A minibinder on a PemK/MazF-family toxin: what each replacement did at the interface

The surface covered by this binder is mostly small and greasy. Its center is a pair of target helices rich in alanine (Ala127, Ala128, Ala130, Ala131, Ala134, Ala138), with Phe126, Phe133 and Leu137 adding bulk. Charge sits toward the edges: Asp39 on one side, next to Thr57, and Arg78 and Arg124 on the other, near Val79, His82 and a stretch running from Leu120 to Pro123. The target is a type II toxin-antitoxin system toxin of the PemK/MazF family from Alphaproteobacteria, and the sequence shown may be only one domain of it. Many toxins of this family cut RNA.

The structures and binding effects described here were all computed; none was measured in a laboratory.

Target sequence: MPLPEPVLGLVVHYGFVWAGAGRRAPPDAGKSRPCLVVDLEAVREPAAGGRLVTRVTYLPISHVAPRAGEQAIPIPPRVARHLGLTHQASYLYTSYAVEDDWPFDLEPVPGSDGSFEYGLIPPRLFAAVAADFASYLAANPRSVHRRPG

The binder is a 64-residue bundle of three helices. Helix 1 lay along the alanines, helix 2 faced the Arg78 and Arg124 side, and helix 3 ran past Leu8, Asp39 and Leu137.

Starting binder sequence: MTIKEILKKFEELKEKIDKSIPKLDWEEDIIKYVSGENKELQKKYNKVMKEMLEAMKELKKKLK

A model of the two together, with the target as the first chain:
Amino acid sequence: MPLPEPVLGLVVHYGFVWAGAGRRAPPDAGKSRPCLVVDLEAVREPAAGGRLVTRVTYLPISHVAPRAGEQAIPIPPRVARHLGLTHQASYLYTSYAVEDDWPFDLEPVPGSDGSFEYGLIPPRLFAAVAADFASYLAANPRSVHRRPG
Amino acid sequence: MTIKEILKKFEELKEKIDKSIPKLDWEEDIIKYVSGENKELQKKYNKVMKEMLEAMKELKKKLK
């Protein structure tokens, strides 16, 4: 299956790492999961010969509700169904973020015909998520983590 | 722009989307956006998404 083009609001199957000093991983950590593309940046990377790479910021989706100090937006059930999410409740966490270069660590969606993507979220949901993430980031400037590899 | 002004911009952009198609079903919102069925709506959403991207750039610059 061809890799999708990175666009804002796209949910992909990504090897998310729940890293961060003083934070605990959610109970379903340790596996690849649906992740939202919340930011994109074209960056000149010296290791790529100065070529432009697309640097993506991912926010994870989990069925576990946020704990104290965590921020997440519940995904409306119809949107969750559109994305093919199987749990009764799904949360889009805005207080955990990982930065990586497209398309590293993308994996095929389990049970798909090799597709890497779940689909797009509605722009209204994206706007709510982006605003909450921006607010969290302003209060917690070191909350975006580079994937270690 | 200050960090406060940037955060206010995110709220304004969120409100702009809300005013564009108030109270539409989330599923309907996806269909109209993804399909290109309503090109004027798609243009409006894409413009707001681009403005959010630029605001995010400014925020990250201020935080470094």

1. The first mutant carried two helix 3 replacements, Met56→Leu and Lys60→Val. Together they were computed to be strongly unfavorable, so the starting design remained the best design so far. Leu56 still packed against the target's Asp39 and Phe133, as Met56 had. Position 60 changed far more: Lys60 had formed a salt bridge with Asp39, hydrogen bonded to Thr57 and rested on Leu137, while Val60 kept only a slight touch on Leu137. A likely reason is that valine has no charge to offer Asp39, although the pair was never separated.

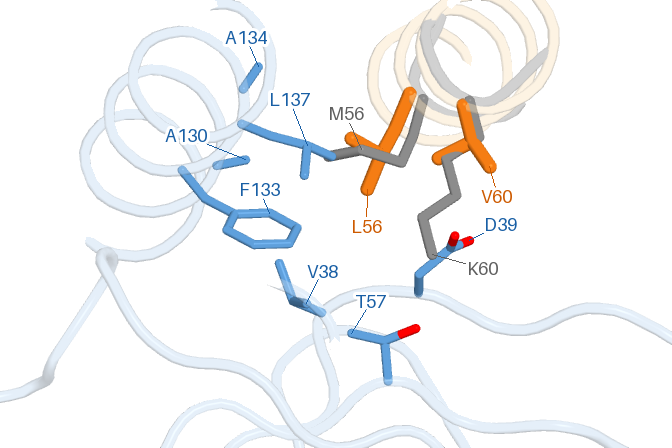
Close-up of Met56→Leu and Lys60→Val near target residues Asp39, Thr57, Phe133 and Leu137, with the old side chains gray, the new ones orange and the target's residues blue. Here and below, any dashes link polar atoms that lie close in one sampled model; the text goes by what most predictions agree on, which may be fewer bonds.

2. Next came Met56→Thr, Lys60→His and Leu63→Val, all in helix 3. This mutant, too, was computed to be strongly unfavorable, and the starting design stayed in place. Thr56 kept Asp39 but lost Phe133. His60 hydrogen bonded to Asp39 and still met Leu137, but the salt bridge and the bond to Thr57 were gone. Val63 held on to the target's Leu137 and Pro141 and let go of Ala138. Histidine is often uncharged, so it was probably a weaker partner for Asp39 than lysine, but the smaller side chains at 56 and 63 may have contributed as well.

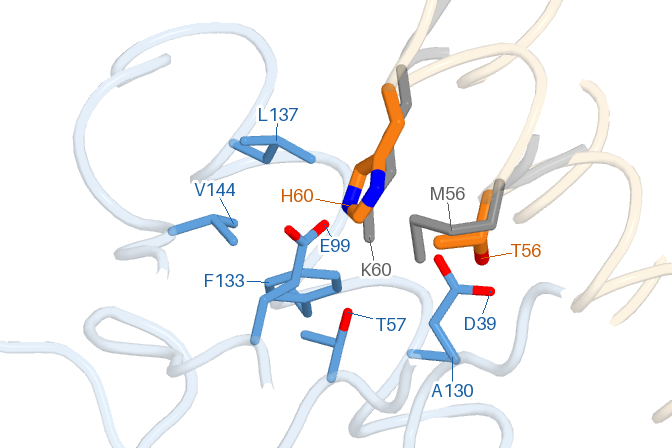
Close-up of Met56→Thr and Lys60→His near target residues Asp39, Thr57, Phe133 and Leu137.

3. Trp26→Glu and Ile30→Leu, both in helix 2, were tested together. The combination was computed to be neutral, and the best design so far did not change. Trp26 had covered the target's Pro76, Val79, Pro122, Arg124 and Leu125; Glu26 only grazed Pro76. Leu30 kept His82 and Pro122 but dropped Val79. The contacts do not explain why losing so much tryptophan surface cost so little.

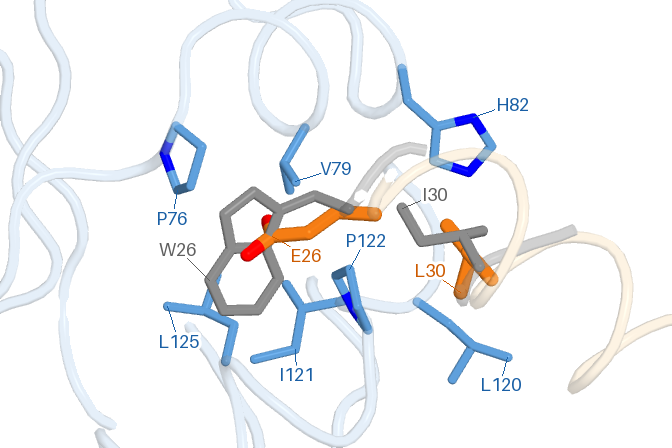
Close-up of Trp26→Glu and Ile30→Leu near target residues Pro76, Val79, His82, Pro122 and Leu125.

4. This mutant combined Leu7→Phe and Phe10→Trp in helix 1 with Met56→Trp in helix 3. It was computed to be strongly unfavorable and was not carried forward. Before the change, Leu7 packed against the target's Ala134, Ser135 and Ala138, Phe10 against Ala130, Ala131 and Ala134, and Met56 against Asp39 and Phe133. Afterward the model did not settle on a reliable bound arrangement, so no new contacts can be read. Three larger aromatic side chains may simply have been too bulky for this close-fitting surface, but which of them mattered is unknown.

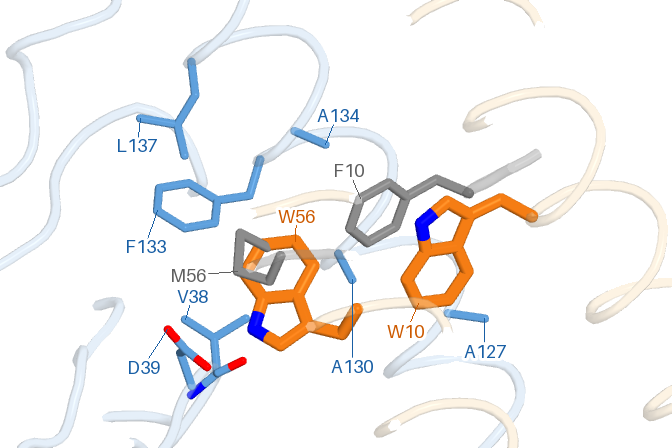
Close-up of Phe10→Trp and Met56→Trp near target residues Asp39, Ala130, Phe133 and Ala134.

5. Pro22→Asp, in the loop after helix 1, was paired with Lys60→Arg in helix 3. Their joint effect was computed to be neutral, which left the starting design as the reference. Pro22 had only brushed the target's Arg124, and Asp22 made no steady contact. Arg60 kept the salt bridge with Asp39 and added one with Glu41, while giving up Thr57 and Leu137. Elsewhere, the binder's Asp29 lost its salt bridge with Arg124. The retained positive charge at 60 probably helped this mutant hold its level.

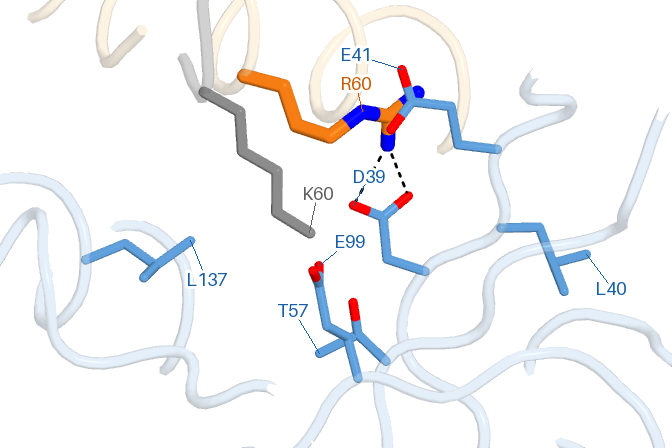
Close-up of Lys60→Arg near target residues Asp39, Glu41, Thr57 and Leu137.

6. Here Trp26→Ala in helix 2 accompanied Leu53→Asn in helix 3. Again the change was computed to be neutral, and the best design so far stood. Ala26 kept only a light touch on the target's Val79. Asn53 still lay against Leu8, as Leu53 had, and its side chain hydrogen bonded to the backbone of Leu40. That new bond may have offset part of the lost tryptophan contact, but the pair does not show this directly.

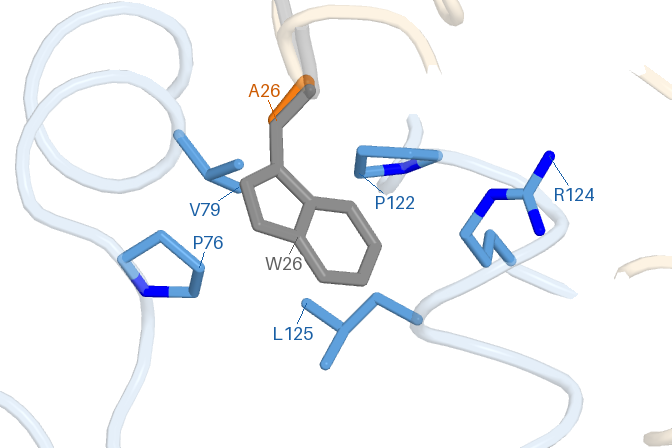
Close-up of Trp26→Ala near target residues Pro76, Val79, Pro122, Arg124 and Leu125.

7. Lys14→Met in helix 1 was tried with Leu53→Val in helix 3. The mutant was computed to be unfavorable, so neither replacement was kept. Both positions held their old partners: Met14 stayed on the target's Ala127 and Ala128, and Val53 on Leu8. The shifts came elsewhere, as Met52 lost Phe126, Met56 lost Asp39, and Lys60 gained a salt bridge with Glu99. The contacts at the two edited positions do not account for the result.

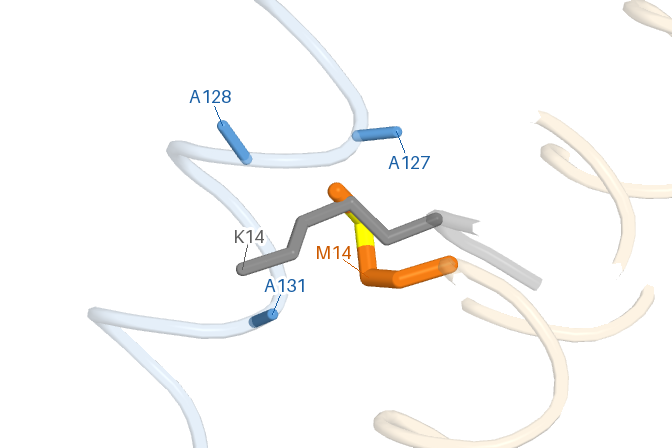
Close-up of Lys14→Met near target residues Ala127, Ala128 and Ala131.

8. Three replacements arrived together: Asp18→Asn in helix 1, Leu24→Met in the following loop and Trp26→Asp in helix 2. Their combined effect was computed to be neutral, and the starting design was still the one to build on. Asn18 could not keep Asp18's salt bridge with the target's Arg124, but it packed there and made a hydrogen bond through its own backbone. Met24 reached Pro123. Asp26 merely skimmed Arg78, and the neighboring Asp25 lost its salt bridge with that same arginine. Gains and losses may have roughly balanced.

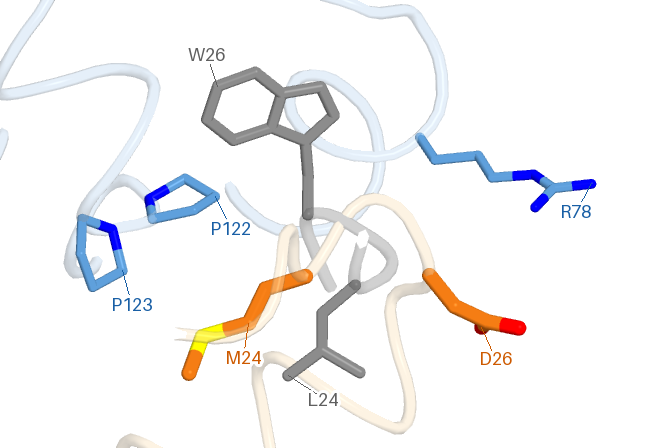
Close-up of Leu24→Met and Trp26→Asp near target residues Arg78, Pro122 and Pro123, with the old binder laid onto the new pose.

9. Glu27→Tyr, Asp29→Glu and Ile30→Leu all fell in helix 2. This mutant was computed to be favorable and became the best design so far. Glu27 had hardly met the target, whereas Tyr27 packed against Arg78, Val79 and His82. Glu29 kept Asp29's salt bridge with Arg124, and its side chain also hydrogen bonded to that residue's backbone and lay against Pro123. Leu30 gave up Val79 but reached Leu120 and Ile121 in addition to His82 and Pro122. The larger contact surface probably helped; how much each replacement contributed is unresolved.

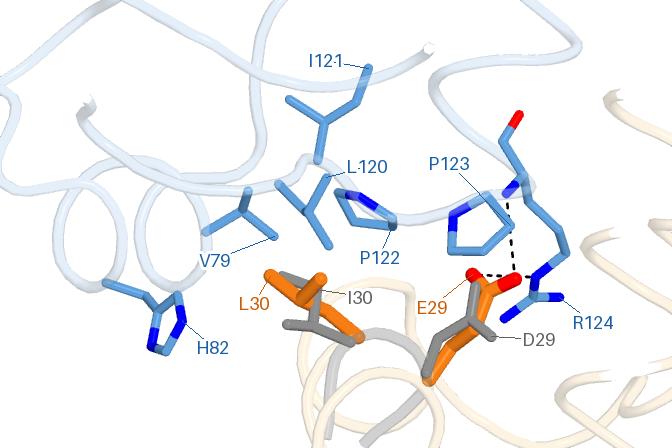
Close-up of Asp29→Glu and Ile30→Leu near target residues His82, Leu120, Ile121, Pro123 and Arg124.

10. On that new background, Pro22→Asp and Leu24→Asp changed the loop and Val34→Tyr changed helix 2. The trio was computed to be unfavorable and was set aside. Tyr34 stayed on the target's Leu120, and its side chain hydrogen bonded to the backbone of Ile121. Asp22 and the neighboring Lys23 gained backbone hydrogen bonds to Arg124, while position 24 lost its own. Glu29 also lost its salt bridge with Arg124, and Tyr27 moved off Val79. With contacts both won and lost, the cause cannot be pinned on one replacement.

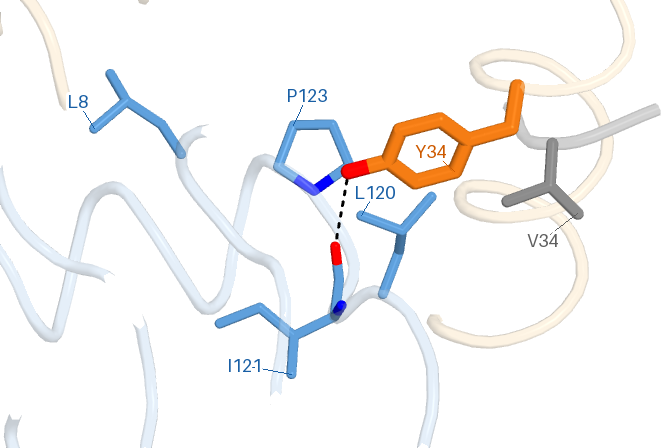
Close-up of Val34→Tyr near target residues Leu8, Leu120, Ile121 and Pro123.

11. Phe10→Tyr in helix 1 and Met56→Ile in helix 3 made up this mutant. It was computed to be strongly unfavorable, so the helix 2 triple mutant remained the best design so far. The listed contacts did not change at all: Tyr10 still met the target's Ala130, Ala131 and Ala134, and Ile56 still met Asp39, Phe133 and Ala134. Tyrosine's added hydroxyl may have been poorly placed among those alanines, but the contacts neither show this nor rule out a cost from Ile56.

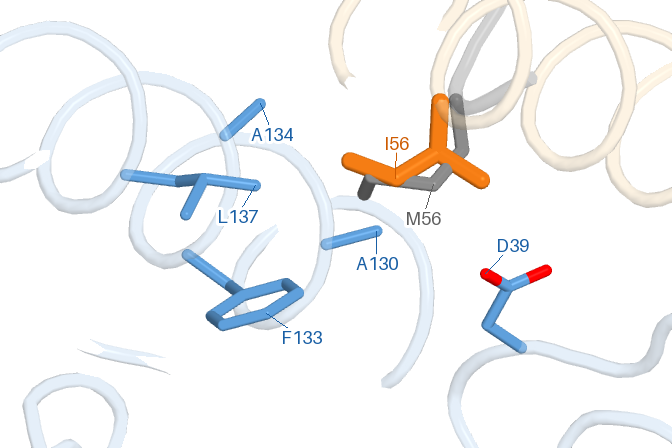
Close-up of Met56→Ile near target residues Asp39, Phe133, Ala134 and Leu137.

12. Glu11→Lys in helix 1 was combined with Ile21→Asn in the loop that follows. The pair was computed to be favorable, and the resulting mutant became the best design so far. Glu11 had only grazed the target's Ala131, and Lys11 made no steady contact. Residue 21 stayed at the margin of Arg124 both before and after. Met52 even lost its contact with Phe126. Nothing in the contacts explains the improvement.

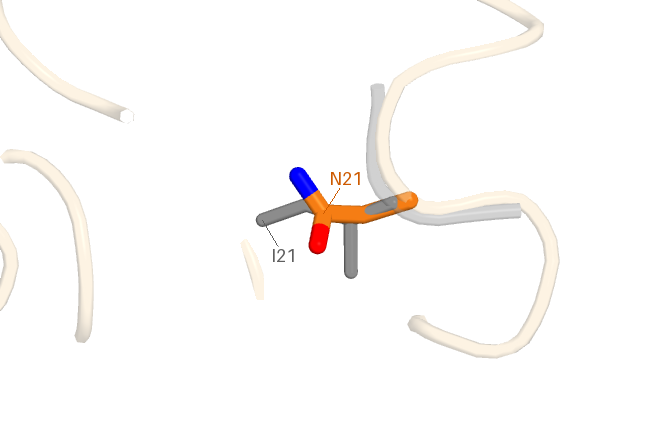
Close-up of Ile21→Asn, with no target residue close enough to be drawn.

13. The next pair was Lys14→Asn in helix 1 and Leu30→Glu in helix 2. It was computed to be strongly unfavorable, and the previous best was retained. Asn14 kept the target's Ala127, and its side chain hydrogen bonded to the backbone of Ala128. Glu30 left His82, Leu120 and Ile121 for Pro122, Pro123 and Arg124, with a side-chain hydrogen bond to the backbone of Arg124. New salt bridges formed from Asp18 to Arg124 and from Glu28 to Arg78, yet they did not rescue the mutant. A charged side chain was probably a poor substitute for leucine beside Leu120 and Ile121.

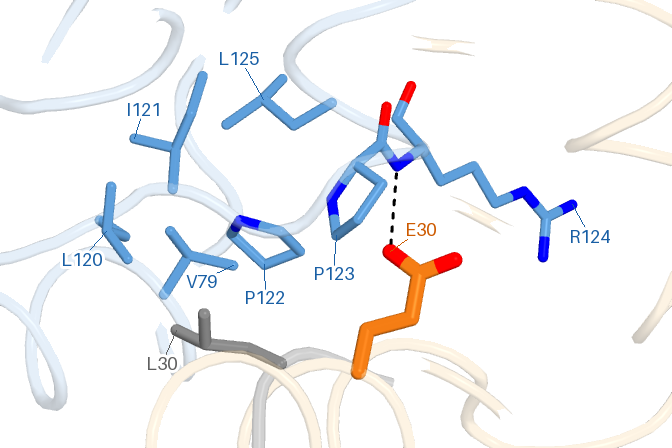
Close-up of Leu30→Glu near target residues Leu120, Ile121, Pro122, Pro123 and Arg124.

14. Leu7→Trp in helix 1, Leu24→Ile in the loop and Tyr27→Gly in helix 2 were introduced together. This combination was computed to be strongly unfavorable and went no further. Trp7 left the target's Ala134 and Ala138 and instead packed against and hydrogen bonded to Ser135. Ile24 kept the backbone hydrogen bond to Arg124. Gly27, having no side chain, lost Arg78, Val79 and His82 entirely. That loss probably hurt, though Trp7 could be equally responsible.

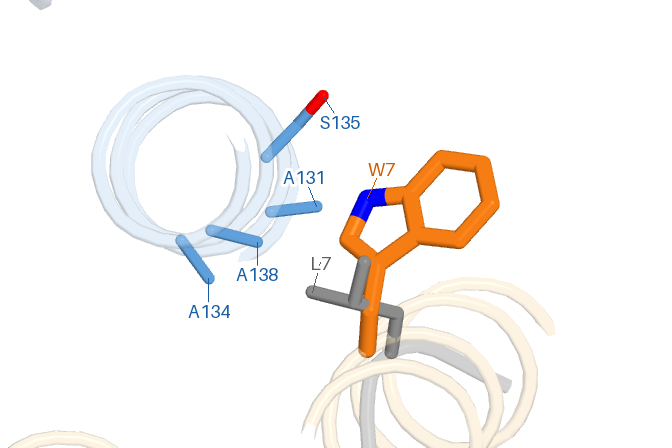
Close-up of Leu7→Trp near target residues Ala131, Ala134, Ser135 and Ala138.

15. Lys14→Met in helix 1, Pro22→Asp in the loop and Met52→Ile in helix 3 formed another triple. The outcome was computed to be strongly unfavorable, leaving the best design so far untouched. Met14 again kept the target's Ala127 and Ala128, and Ile52 held Ala127 while adding Phe126. Asp22 lost what little contact Pro22 had with Arg124. At a distance, Tyr27 lost Val79, Val34 lost Leu120 and Met49 lost Pro123. Why those contacts slipped is not clear from the model.

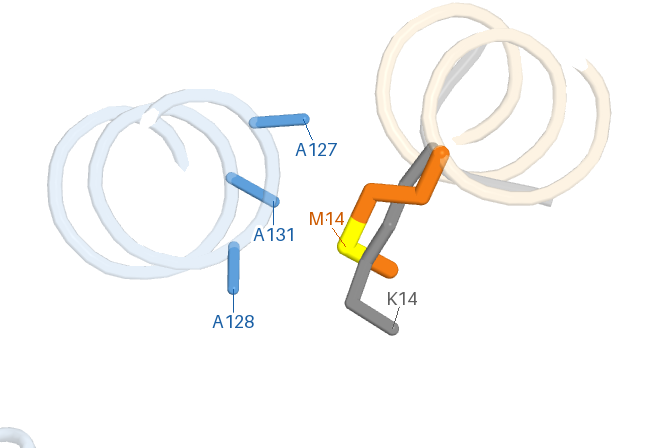
Close-up of Lys14→Met near target residues Ala127, Ala128 and Ala131.

16. Leu7→Phe in helix 1 was joined by Glu29→Tyr in helix 2. The two were computed to be strongly unfavorable, and neither was carried forward. Leu7 had rested on the target's Ala134 and Ala138, and Glu29 had held Arg124 by salt bridge and hydrogen bond. The mutant's predicted position on the target was too uncertain for its contacts to be trusted. Tyrosine lacks the negative charge that paired with Arg124, which may be part of the reason.

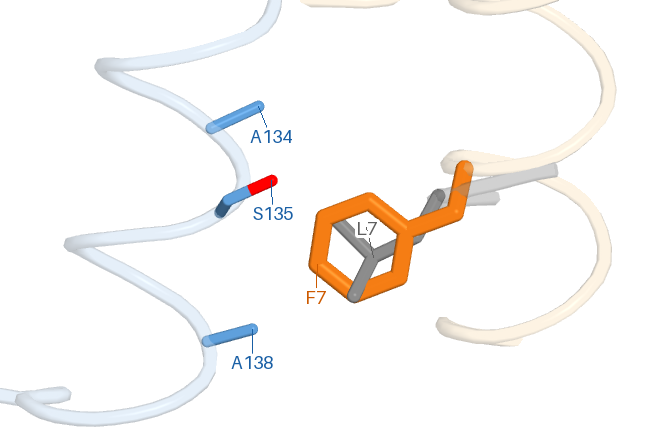
Close-up of Leu7→Phe near target residues Ala134, Ser135 and Ala138.

17. Val34→Ile in helix 2 and Met52→Leu in helix 3 were both exchanges of one greasy side chain for another. The mutant was computed to be neutral and did not displace the best design so far. Ile34 touched the target's His82 and Leu120 only lightly. Leu52 kept Ala127 and added Phe126, while Met49, Leu53 and Met56 each lost one contact. The similar character of the old and new side chains fits the small effect.

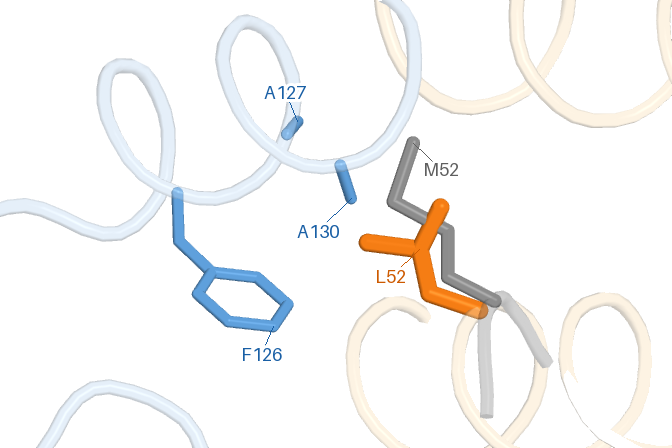
Close-up of Met52→Leu near target residues Phe126, Ala127 and Ala130.

The best design overall was therefore the mutant from paragraph 12. It carried Glu11→Lys, Ile21→Asn, Glu27→Tyr, Asp29→Glu and Ile30→Leu, and relative to the starting design it was computed to be strongly favorable.

Best binder sequence: MTIKEILKKFKELKEKIDKSNPKLDWYEELIKYVSGENKELQKKYNKVMKEMLEAMKELKKKLK

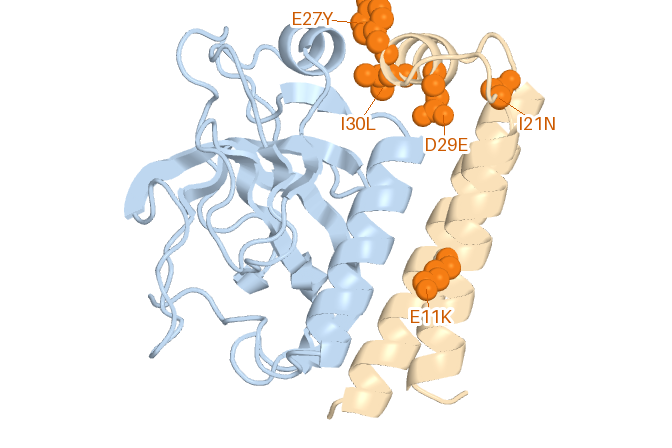
The whole final complex, with the target pale blue, the binder pale orange and the side chains that differ from the start shown as orange spheres.

What does this target want from a binder? The predictions favor a greasy, closely fitted core with matched charges at its edges. Along the alanine helices, they favor leucine at binder position 7 and phenylalanine at 10; every mutant with a different aromatic residue at either place fared much worse, always alongside other replacements. Methionine at 56 and leucine at 63 look worth keeping for the same reason, with the same doubt.

At position 60, a full positive charge facing the target's Asp39 is the best-supported choice: arginine was tolerated, while valine and histidine appeared only in strongly unfavorable mutants. On the other side, an acid at 29 suits Arg124, tyrosine at 27 covers Arg78, Val79 and His82, and leucine at 30 suits the stretch from Leu120 to Pro122. Glycine at 27, tyrosine at 29 and glutamate at 30 are best avoided, though none was tested alone.

Lysine at 14 is the safer choice, since both mutants with methionine there and the one with asparagine lost ground. Position 26 looks forgiving: glutamate, alanine and aspartate each came through in neutral combinations, despite the tryptophan's broad contact. Lys11 and Asn21 are worth retaining together, as a reminder that a predicted gain need not come with a visible new contact.